# Fitting a nanobody to the helical face of a nitric oxide dioxygenase

A helical protein surface poses a mixed chemical problem. Methionine, alanine and leucine lie among amides and carboxylates, so a binder must cover nonpolar patches while replacing the hydrogen bonds that nearby polar groups make with water. Here the surface belongs to a nitric oxide dioxygenase from Reichenbachiella, and the binder is a 117-residue nanobody.

Target sequence: MTNTVAITPYNKKLVRATFWMVEPKADEAAEIFYTKLFEMSPELRPLFKGNMRDQGKRMMEMLSTVVKGLNTLDVLAPLVRSMGRRHVNYGIKTEHYNMAAAALMYSLKEELQENWNEEVESAWLEVYQTVSDIMQSA

Starting nanobody: QLQLVESGGGLVQAGGSMRLSCAASGSAFTLRNGWHRQAPGKQRELVAAIGRVITTYDDSVKGRFTISRDNTKNTVYLQMNSLKVEDTAVYYCARQAIEGYKPYEYWGQGTQVTVSS

Predicted starting complex, target first:
Amino acid sequence: MTNTVAITPYNKKLVRATFWMVEPKADEAAEIFYTKLFEMSPELRPLFKGNMRDQGKRMMEMLSTVVKGLNTLDVLAPLVRSMGRRHVNYGIKTEHYNMAAAALMYSLKEELQENWNEEVESAWLEVYQTVSDIMQSA
Amino acid sequence: QLQLVESGGGLVQAGGSMRLSCAASGSAFTLRNGWHRQAPGKQRELVAAIGRVITTYDDSVKGRFTISRDNTKNTVYLQMNSLKVEDTAVYYCARQAIEGYKPYEYWGQGTQVTVSS
Repeated sequence: MTNTVAITPYNKKLVRATFWMVEPKADEAAEIFYTKLFEMSPELRPLFKGNMRDQGKRMMEMLSTVVKGLNTLDVLAPLVRSMGRRHVNYGIKTEHYNMAAAALMYSLKEELQENWNEEVESAWLEVYQTVSDIMQSA
Repeated sequence: QLQLVESGGGLVQAGGSMRLSCAASGSAFTLRNGWHRQAPGKQRELVAAIGRVITTYDDSVKGRFTISRDNTKNTVYLQMNSLKVEDTAVYYCARQAIEGYKPYEYWGQGTQVTVSS
């Protein structure tokens, strides 16, 4: 049974507008994200092989794809599920998605400064909740 | 911070039905809600989870149990039909949540469900 609570058009607009502000600083946002994530979950660090700058670029590219496709998440769902299955293969567990939500919110707060508020945070959490829910489904 | 309170448990005959409720008070952004159960001498196991777009069930309860929620009451339900003696357990609700840029997992204290033959 699927959960039918859609992301509101207003919240999609907030996410797109604020993501546009973050994009020029994407490398910094990714660095803050992974620093915070590994602080909360040190056991994740060995699962990330290779260059963390390249990993950060891939993460920000996926985020961009999701944000640009907010009106077509049903079309993106197979890609998002495939990404979730790869995370399981790497050893990512359900609790790590919760930690990633917190790390992402922290990274966005640091990048957006005065443009970050409770309304923006709520909008981003709804998007993340939707995406992570799809990722965690079989 | 959230507090979760389960209710609705008790004794029921095999084949019967029961509805559990999990009311939340306080505030935190909820990512997923779940129902878990723990039978005597066994490990706690996930029964059902409800996210924003996906609902999942353990195979042993598919077709018999339904998780749902009422966001206006900040309450999550577990409708249990065609109950079996092996469904006897303490049932716990849980929430994955974010508060103050930190992750939390909140648990209720549990409610006993006993299915008699």

Numbering runs sequentially along each chain and follows no antibody scheme. All structures and effects on binding are computed, not measured. Each variant is made from and compared with the running best, initially the starting nanobody.

## G51H and Y101K

With G51H in CDR2 and Y101K in CDR3, the variant ranks far lower and has no reliable pose. G51 only grazes target N3 and D133, whereas Y101 lies against target M105, Y106, K109, W116 and E121. Lysine may be repelled by K109, or histidine may crowd CDR2; the pair cannot distinguish these causes.

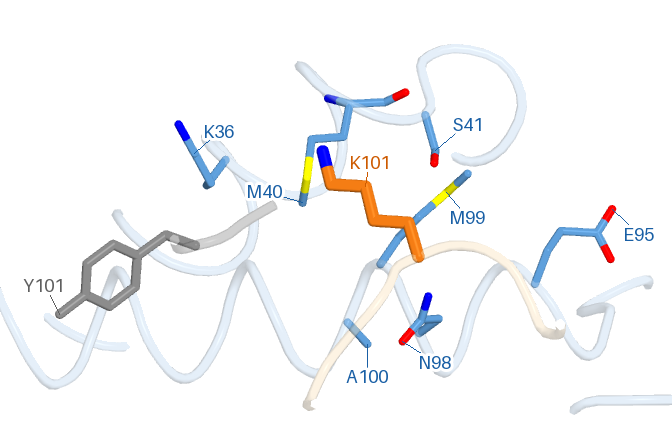
Y101K overlaid on the earlier pose near target M40, N98 and M99, with the old side chain gray, the new one orange and target residues blue. Dashes in these pictures mark polar contacts in a single prediction; the description keeps to bonds found in a majority of the models.

## T30V and I54R

T30V in CDR1 and I54R in CDR2 together reduce predicted binding. Position 30 loses its backbone hydrogen bond to target Q129. Arginine keeps the isoleucine's contact with target S137 but gives up those with D133, so a nearby opposite charge does not guarantee a salt bridge.

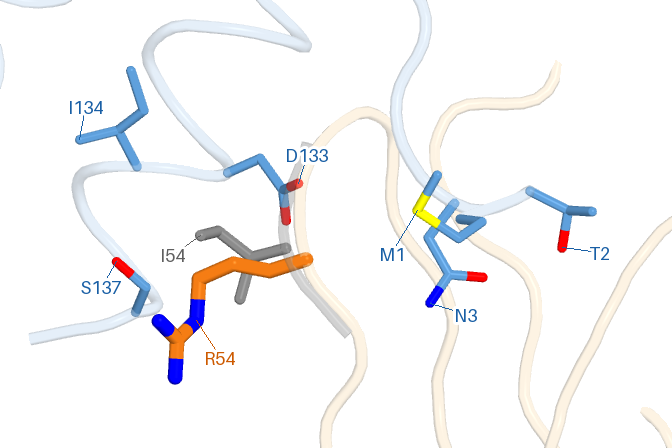
I54R beside target D133, I134 and S137.

## R52T

R52T, alone in CDR2, is predicted to destabilize the complex severely. The arginine forms a salt bridge with target E126 and hydrogen-bonds to Q129, T130 and the backbone of V5 and A6. Threonine, which yields no dependable pose, probably lacks the reach and charge to link the target's N-terminal loop to this helix.

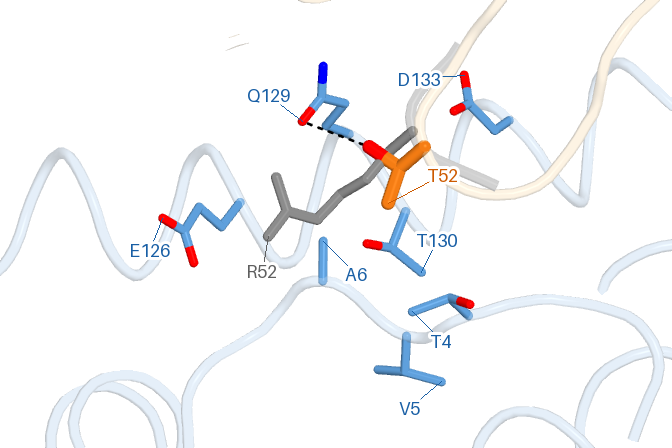
R52T among target V5, E126, Q129 and T130.

## A97S

Predicted binding is essentially unchanged by A97S in CDR3, and alanine stays. Both residues hydrogen-bond to target N98 through the backbone, which may explain why an added hydroxyl matters little.

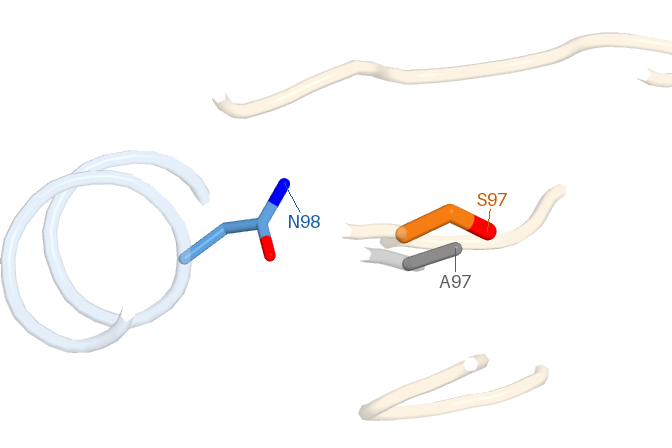
A97S next to target N98.

## L31N and P103M

Combining L31N in CDR1 with P103M in CDR3 greatly reduces predicted binding, leaving the pose uncertain. L31 rests on target N98 and Q129, and P103 on target M40, N98 and M99. Asparagine sacrifices nonpolar surface and methionine adds length, either of which could spoil the fit.

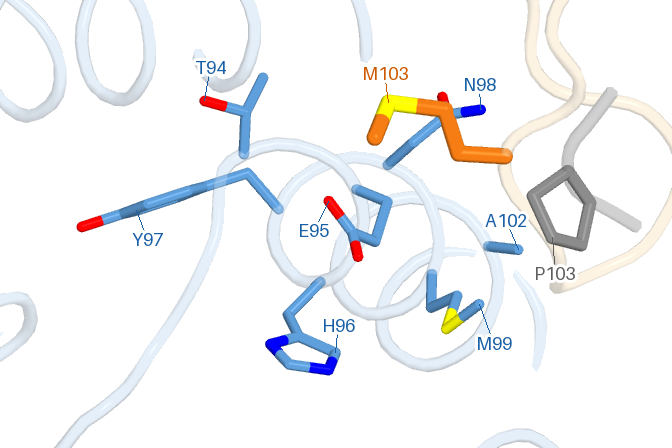
P103M overlaid on the earlier pose, near target N98, M99 and A102.

## Y101H and Y104M

The CDR3 pair Y101H and Y104M ranks far lower and cannot be placed with confidence. Y104 engages target N98 through its backbone, while Y101 packs broadly and hydrogen-bonds to target W116. The smaller, more polar ring at 101 is a plausible cause, though not an isolated one.

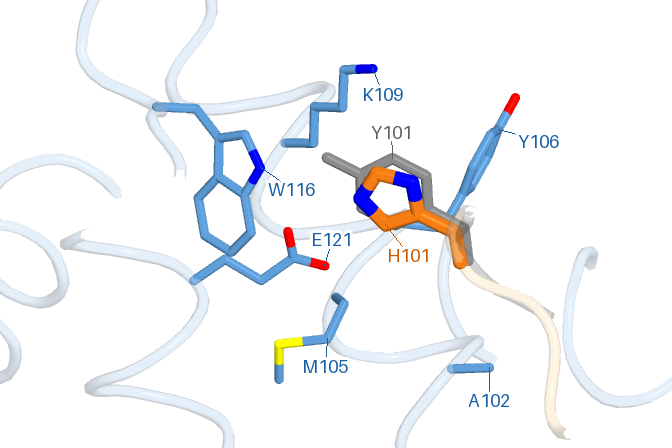
Y101H beside target M105, Y106, K109 and W116.

## L31Q and Y101R

Strong destabilization is predicted for L31Q with Y101R, and no clear binding mode emerges. The binder's leucine against target N98 and Q129 and its tyrosine against M105 and Y106 both give way to flexible polar residues, which are probably costlier to bury.

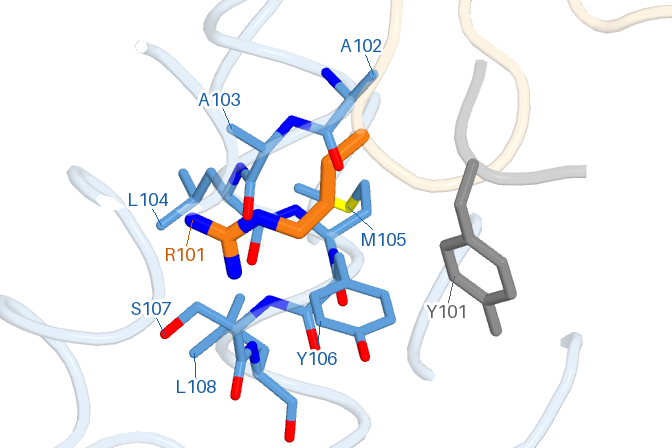
Y101R overlaid on the earlier pose, near target A102, M105 and Y106.

## T55S and I98V

The variant bearing T55S in CDR2 and I98V in CDR3 ranks higher and becomes the running best. Position 55 trades a backbone hydrogen bond with target M1 for a hydrogen bond to N3. Isoleucine touches target N98, A101 and A102, but valine only A102. Binder I50 and Q96 also gain contact with target N3 and N98, respectively, so smaller side chains may let neighbours settle, although neither mutation can claim the gain alone.

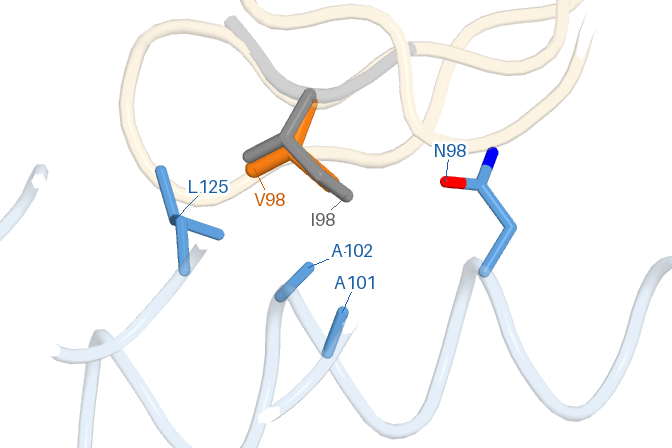
I98V facing target N98, A101 and A102.

## Q96D

Q96D in CDR3 sharply reduces predicted binding. Glutamine spans target T94 and N98, whereas the shorter aspartate reaches only N98. It also brings a negative charge near target E95, so repulsion may compound the lost contact.

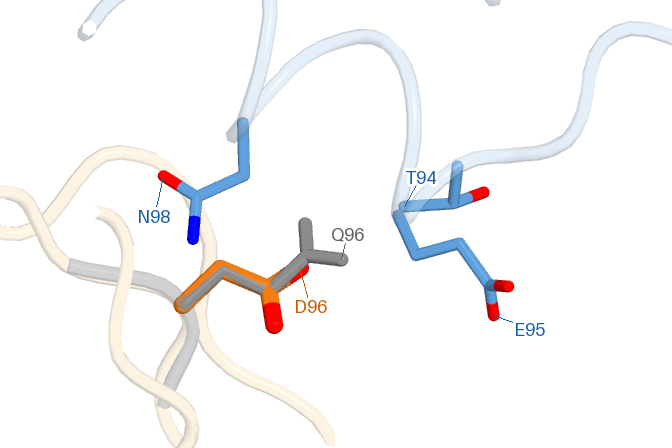
Q96D near target T94, E95 and N98.

## T30H and Q96T

T30H with Q96T ranks much lower. H30 preserves the backbone bond to target Q129, but T96 loses target T94, and binder A97 loses its bond to target N98. Threonine is neutral, which suggests that length matters at 96 apart from charge, though histidine may share the blame.

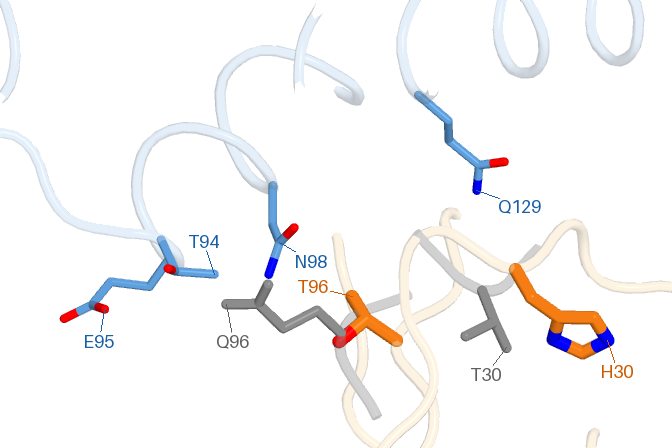
Q96T and T30H with target T94, N98 and Q129.

## N33S and I54T

Predicted binding improves with N33S in CDR1 and I54T in CDR2, and both are carried forward. Neither residue at 33 makes a lasting target contact. I54, by now resting on target M1 and S137, becomes a threonine that keeps S137 and hydrogen-bonds to D133 through both side chain and backbone. A hydroxyl suits a carboxylate and offers the likelier explanation, but S33 could act indirectly.

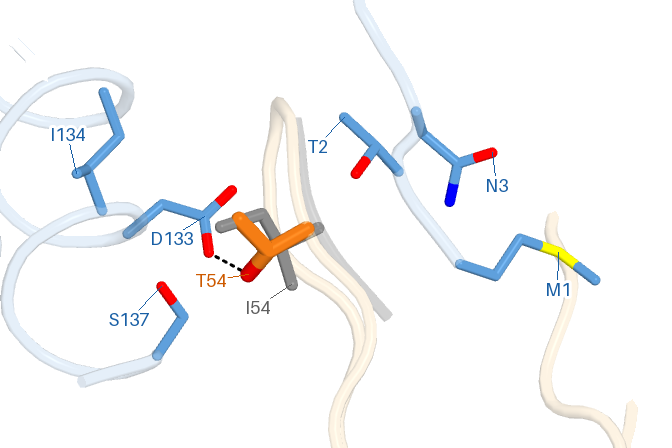
I54T beside target D133, I134 and S137.

## P103A

P103A is predicted to stabilize the complex and joins the running best. Alanine retains target N98 and M99 while dropping M40, and binder Q96 gains packing against target T94. The local contacts do not explain the benefit; removing the proline ring may let CDR3 sit more comfortably.

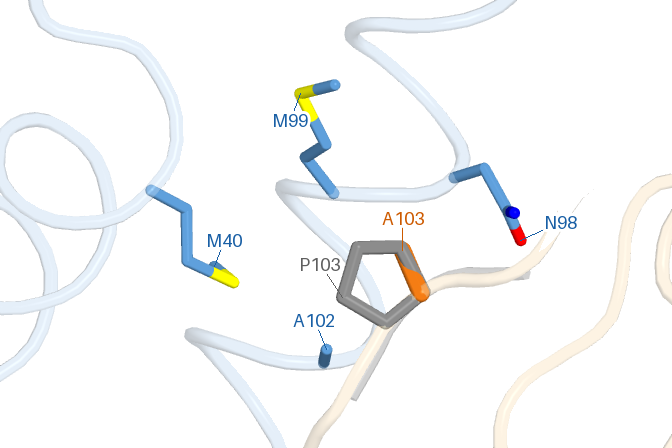
P103A with target M40, N98 and M99.

## F29M and Y104N

Together, F29M in CDR1 and Y104N in CDR3 rank far lower. Phenylalanine covers target L125, E126 and Q129, while methionine meets only L125. N104 preserves the backbone bond to target N98, so the lost ring at 29 is the more visible suspect, although Y104 may support its own loop.

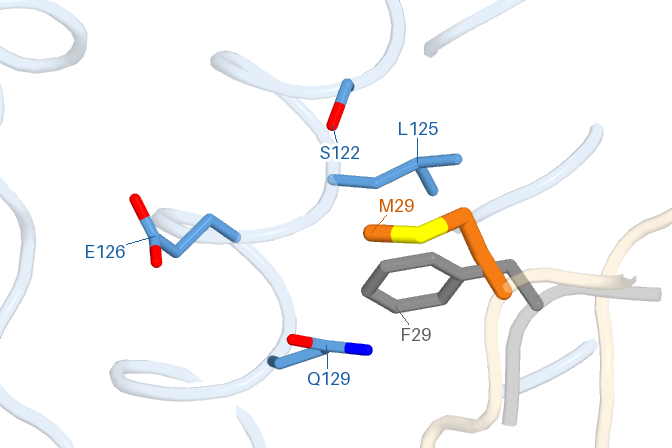
F29M against target L125, E126 and Q129.

## R52P and Q96D

Predicted binding falls steeply with R52P and Q96D, and no trustworthy pose remains. Proline cannot reproduce the arginine's network around target E126, and aspartate replaces a glutamine that now hydrogen-bonds to target T94. Q96D is already damaging alone, so the proline's share is unknown.

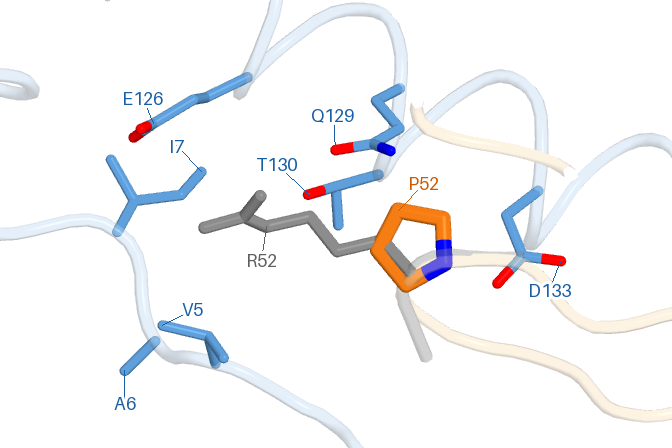
R52P overlaid on the earlier pose, near target V5, E126 and T130.

## Y101V

Y101V by itself ranks far lower. Tyrosine packs against target M105, Y106 and K109 and bonds to W116; valine instead meets M99 and A102 in a shifted pose. Binder T30 and L31 lose contacts too, suggesting that the long aromatic side chain helps position the whole nanobody.

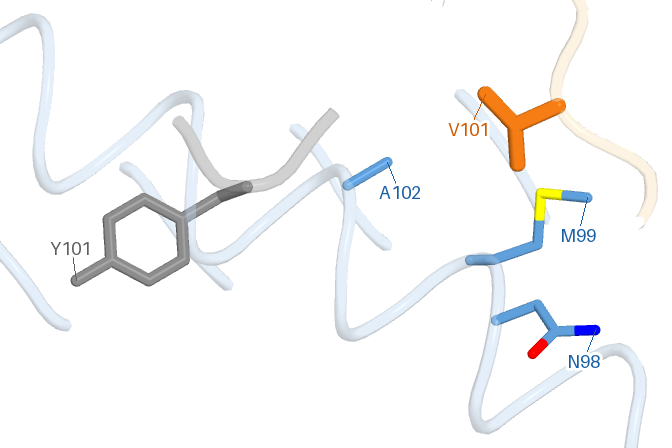
Y101V near target N98, M99 and A102, with the old binder overlaid on the new pose.

## R32F and Y104H

R32F in CDR1 with Y104H is predicted to destabilize the complex greatly. Phenylalanine keeps contact with target Q136 and adds T94, but forfeits the arginine's salt bridge to D133. Since H104 retains the backbone bond to target N98, the missing charge is a reasonable, unproven explanation.

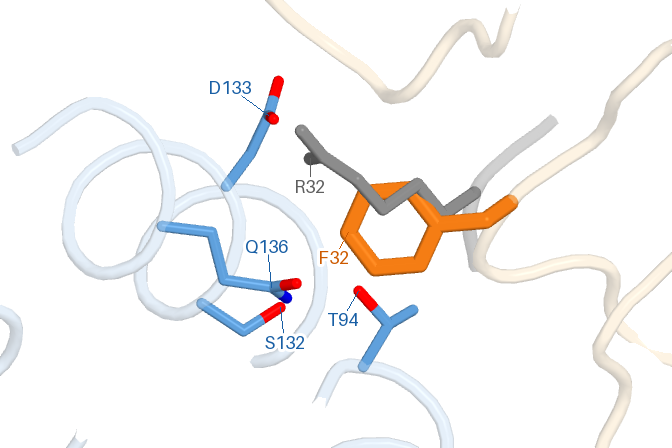
R32F among target T94, D133 and Q136.

## L31T and Y101L

A far lower rank follows L31T and Y101L, with no convincing pose. Threonine is probably too small and polar to replace leucine against target N98, A101, Y128 and Q129. Leucine at 101 is hydrophobic but offers neither a flat ring nor a hydroxyl for target W116. Either loss might suffice.

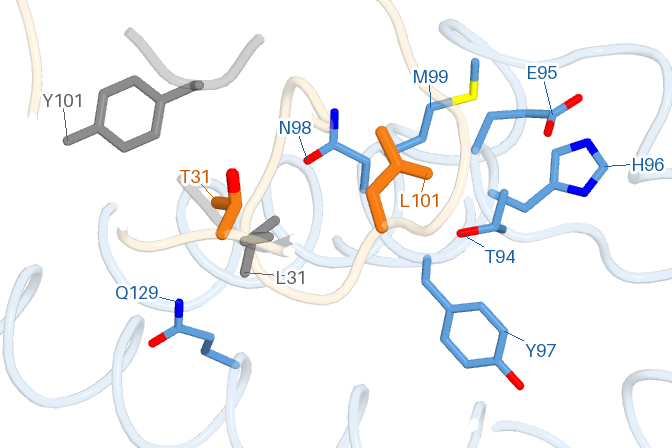
Y101L and L31T overlaid on the earlier pose, with target N98, M99 and Q129.

## L31I and R32K

L31I with R32K reduces predicted binding. Of the leucine's target partners, isoleucine keeps only A101, and lysine hydrogen-bonds to target Q136 without bridging to D133. Hydrophobicity and charge are conserved, so shape appears to matter at one or both positions.

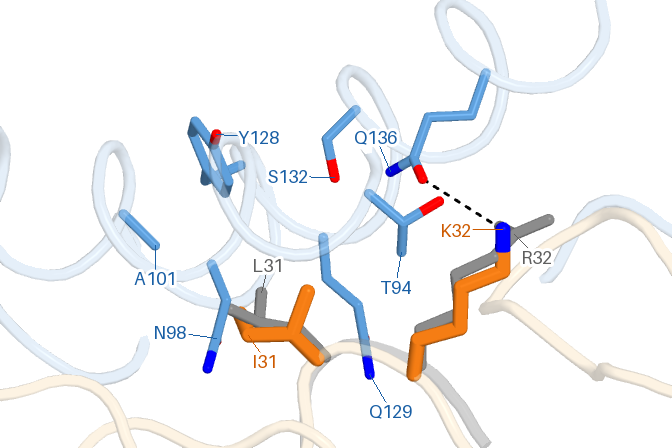
L31I and R32K with target A101, Y128, Q129 and Q136.

## What this surface asks of a binder

The best design overall carries N33S, I54T, T55S, I98V and P103A. It ranks far higher than the start, and its interface is predicted with confidence.

Its sequence: QLQLVESGGGLVQAGGSMRLSCAASGSAFTLRSGWHRQAPGKQRELVAAIGRVTSTYDDSVKGRFTISRDNTKNTVYLQMNSLKVEDTAVYYCARQAVEGYKAYEYWGQGTQVTVSS

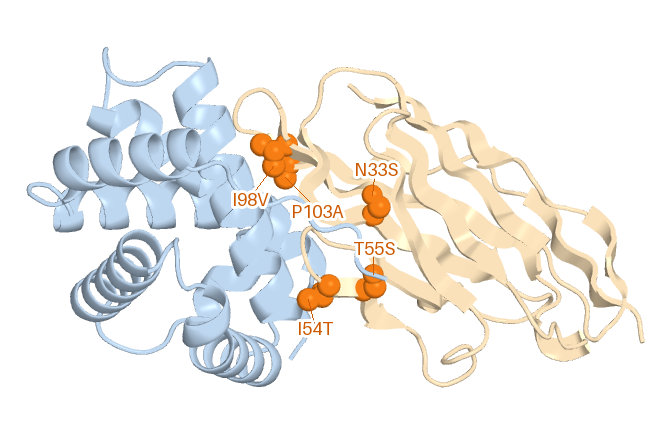
The whole final complex, with the target pale blue, the binder pale orange and side chains that differ from the start as orange spheres.

The predictions favor three binder residues most clearly, each supported by a single mutation. Arginine at 52 joins target E126, Q129 and T130 to the N-terminal loop. Tyrosine at 101 covers the target patch around M105 and Y106, and glutamine at 96 reaches target T94 without adding negative charge.

Paired mutations suggest, less firmly, an aromatic ring at binder position 29, leucine at 31, and arginine at 32 and threonine at 54 to engage target D133. Small residues are favored nearby: alanine at 103, and serine at 55 together with valine at 98. Binder positions 30, 97 and 104 bond through the backbone, but only 97 is shown to tolerate a substitution.

The predictions argue against shortening binder residues 52, 96 or 101, placing an acid at 96, or making 31 polar. They favor keeping the far-reaching side chains while trimming bulk around them.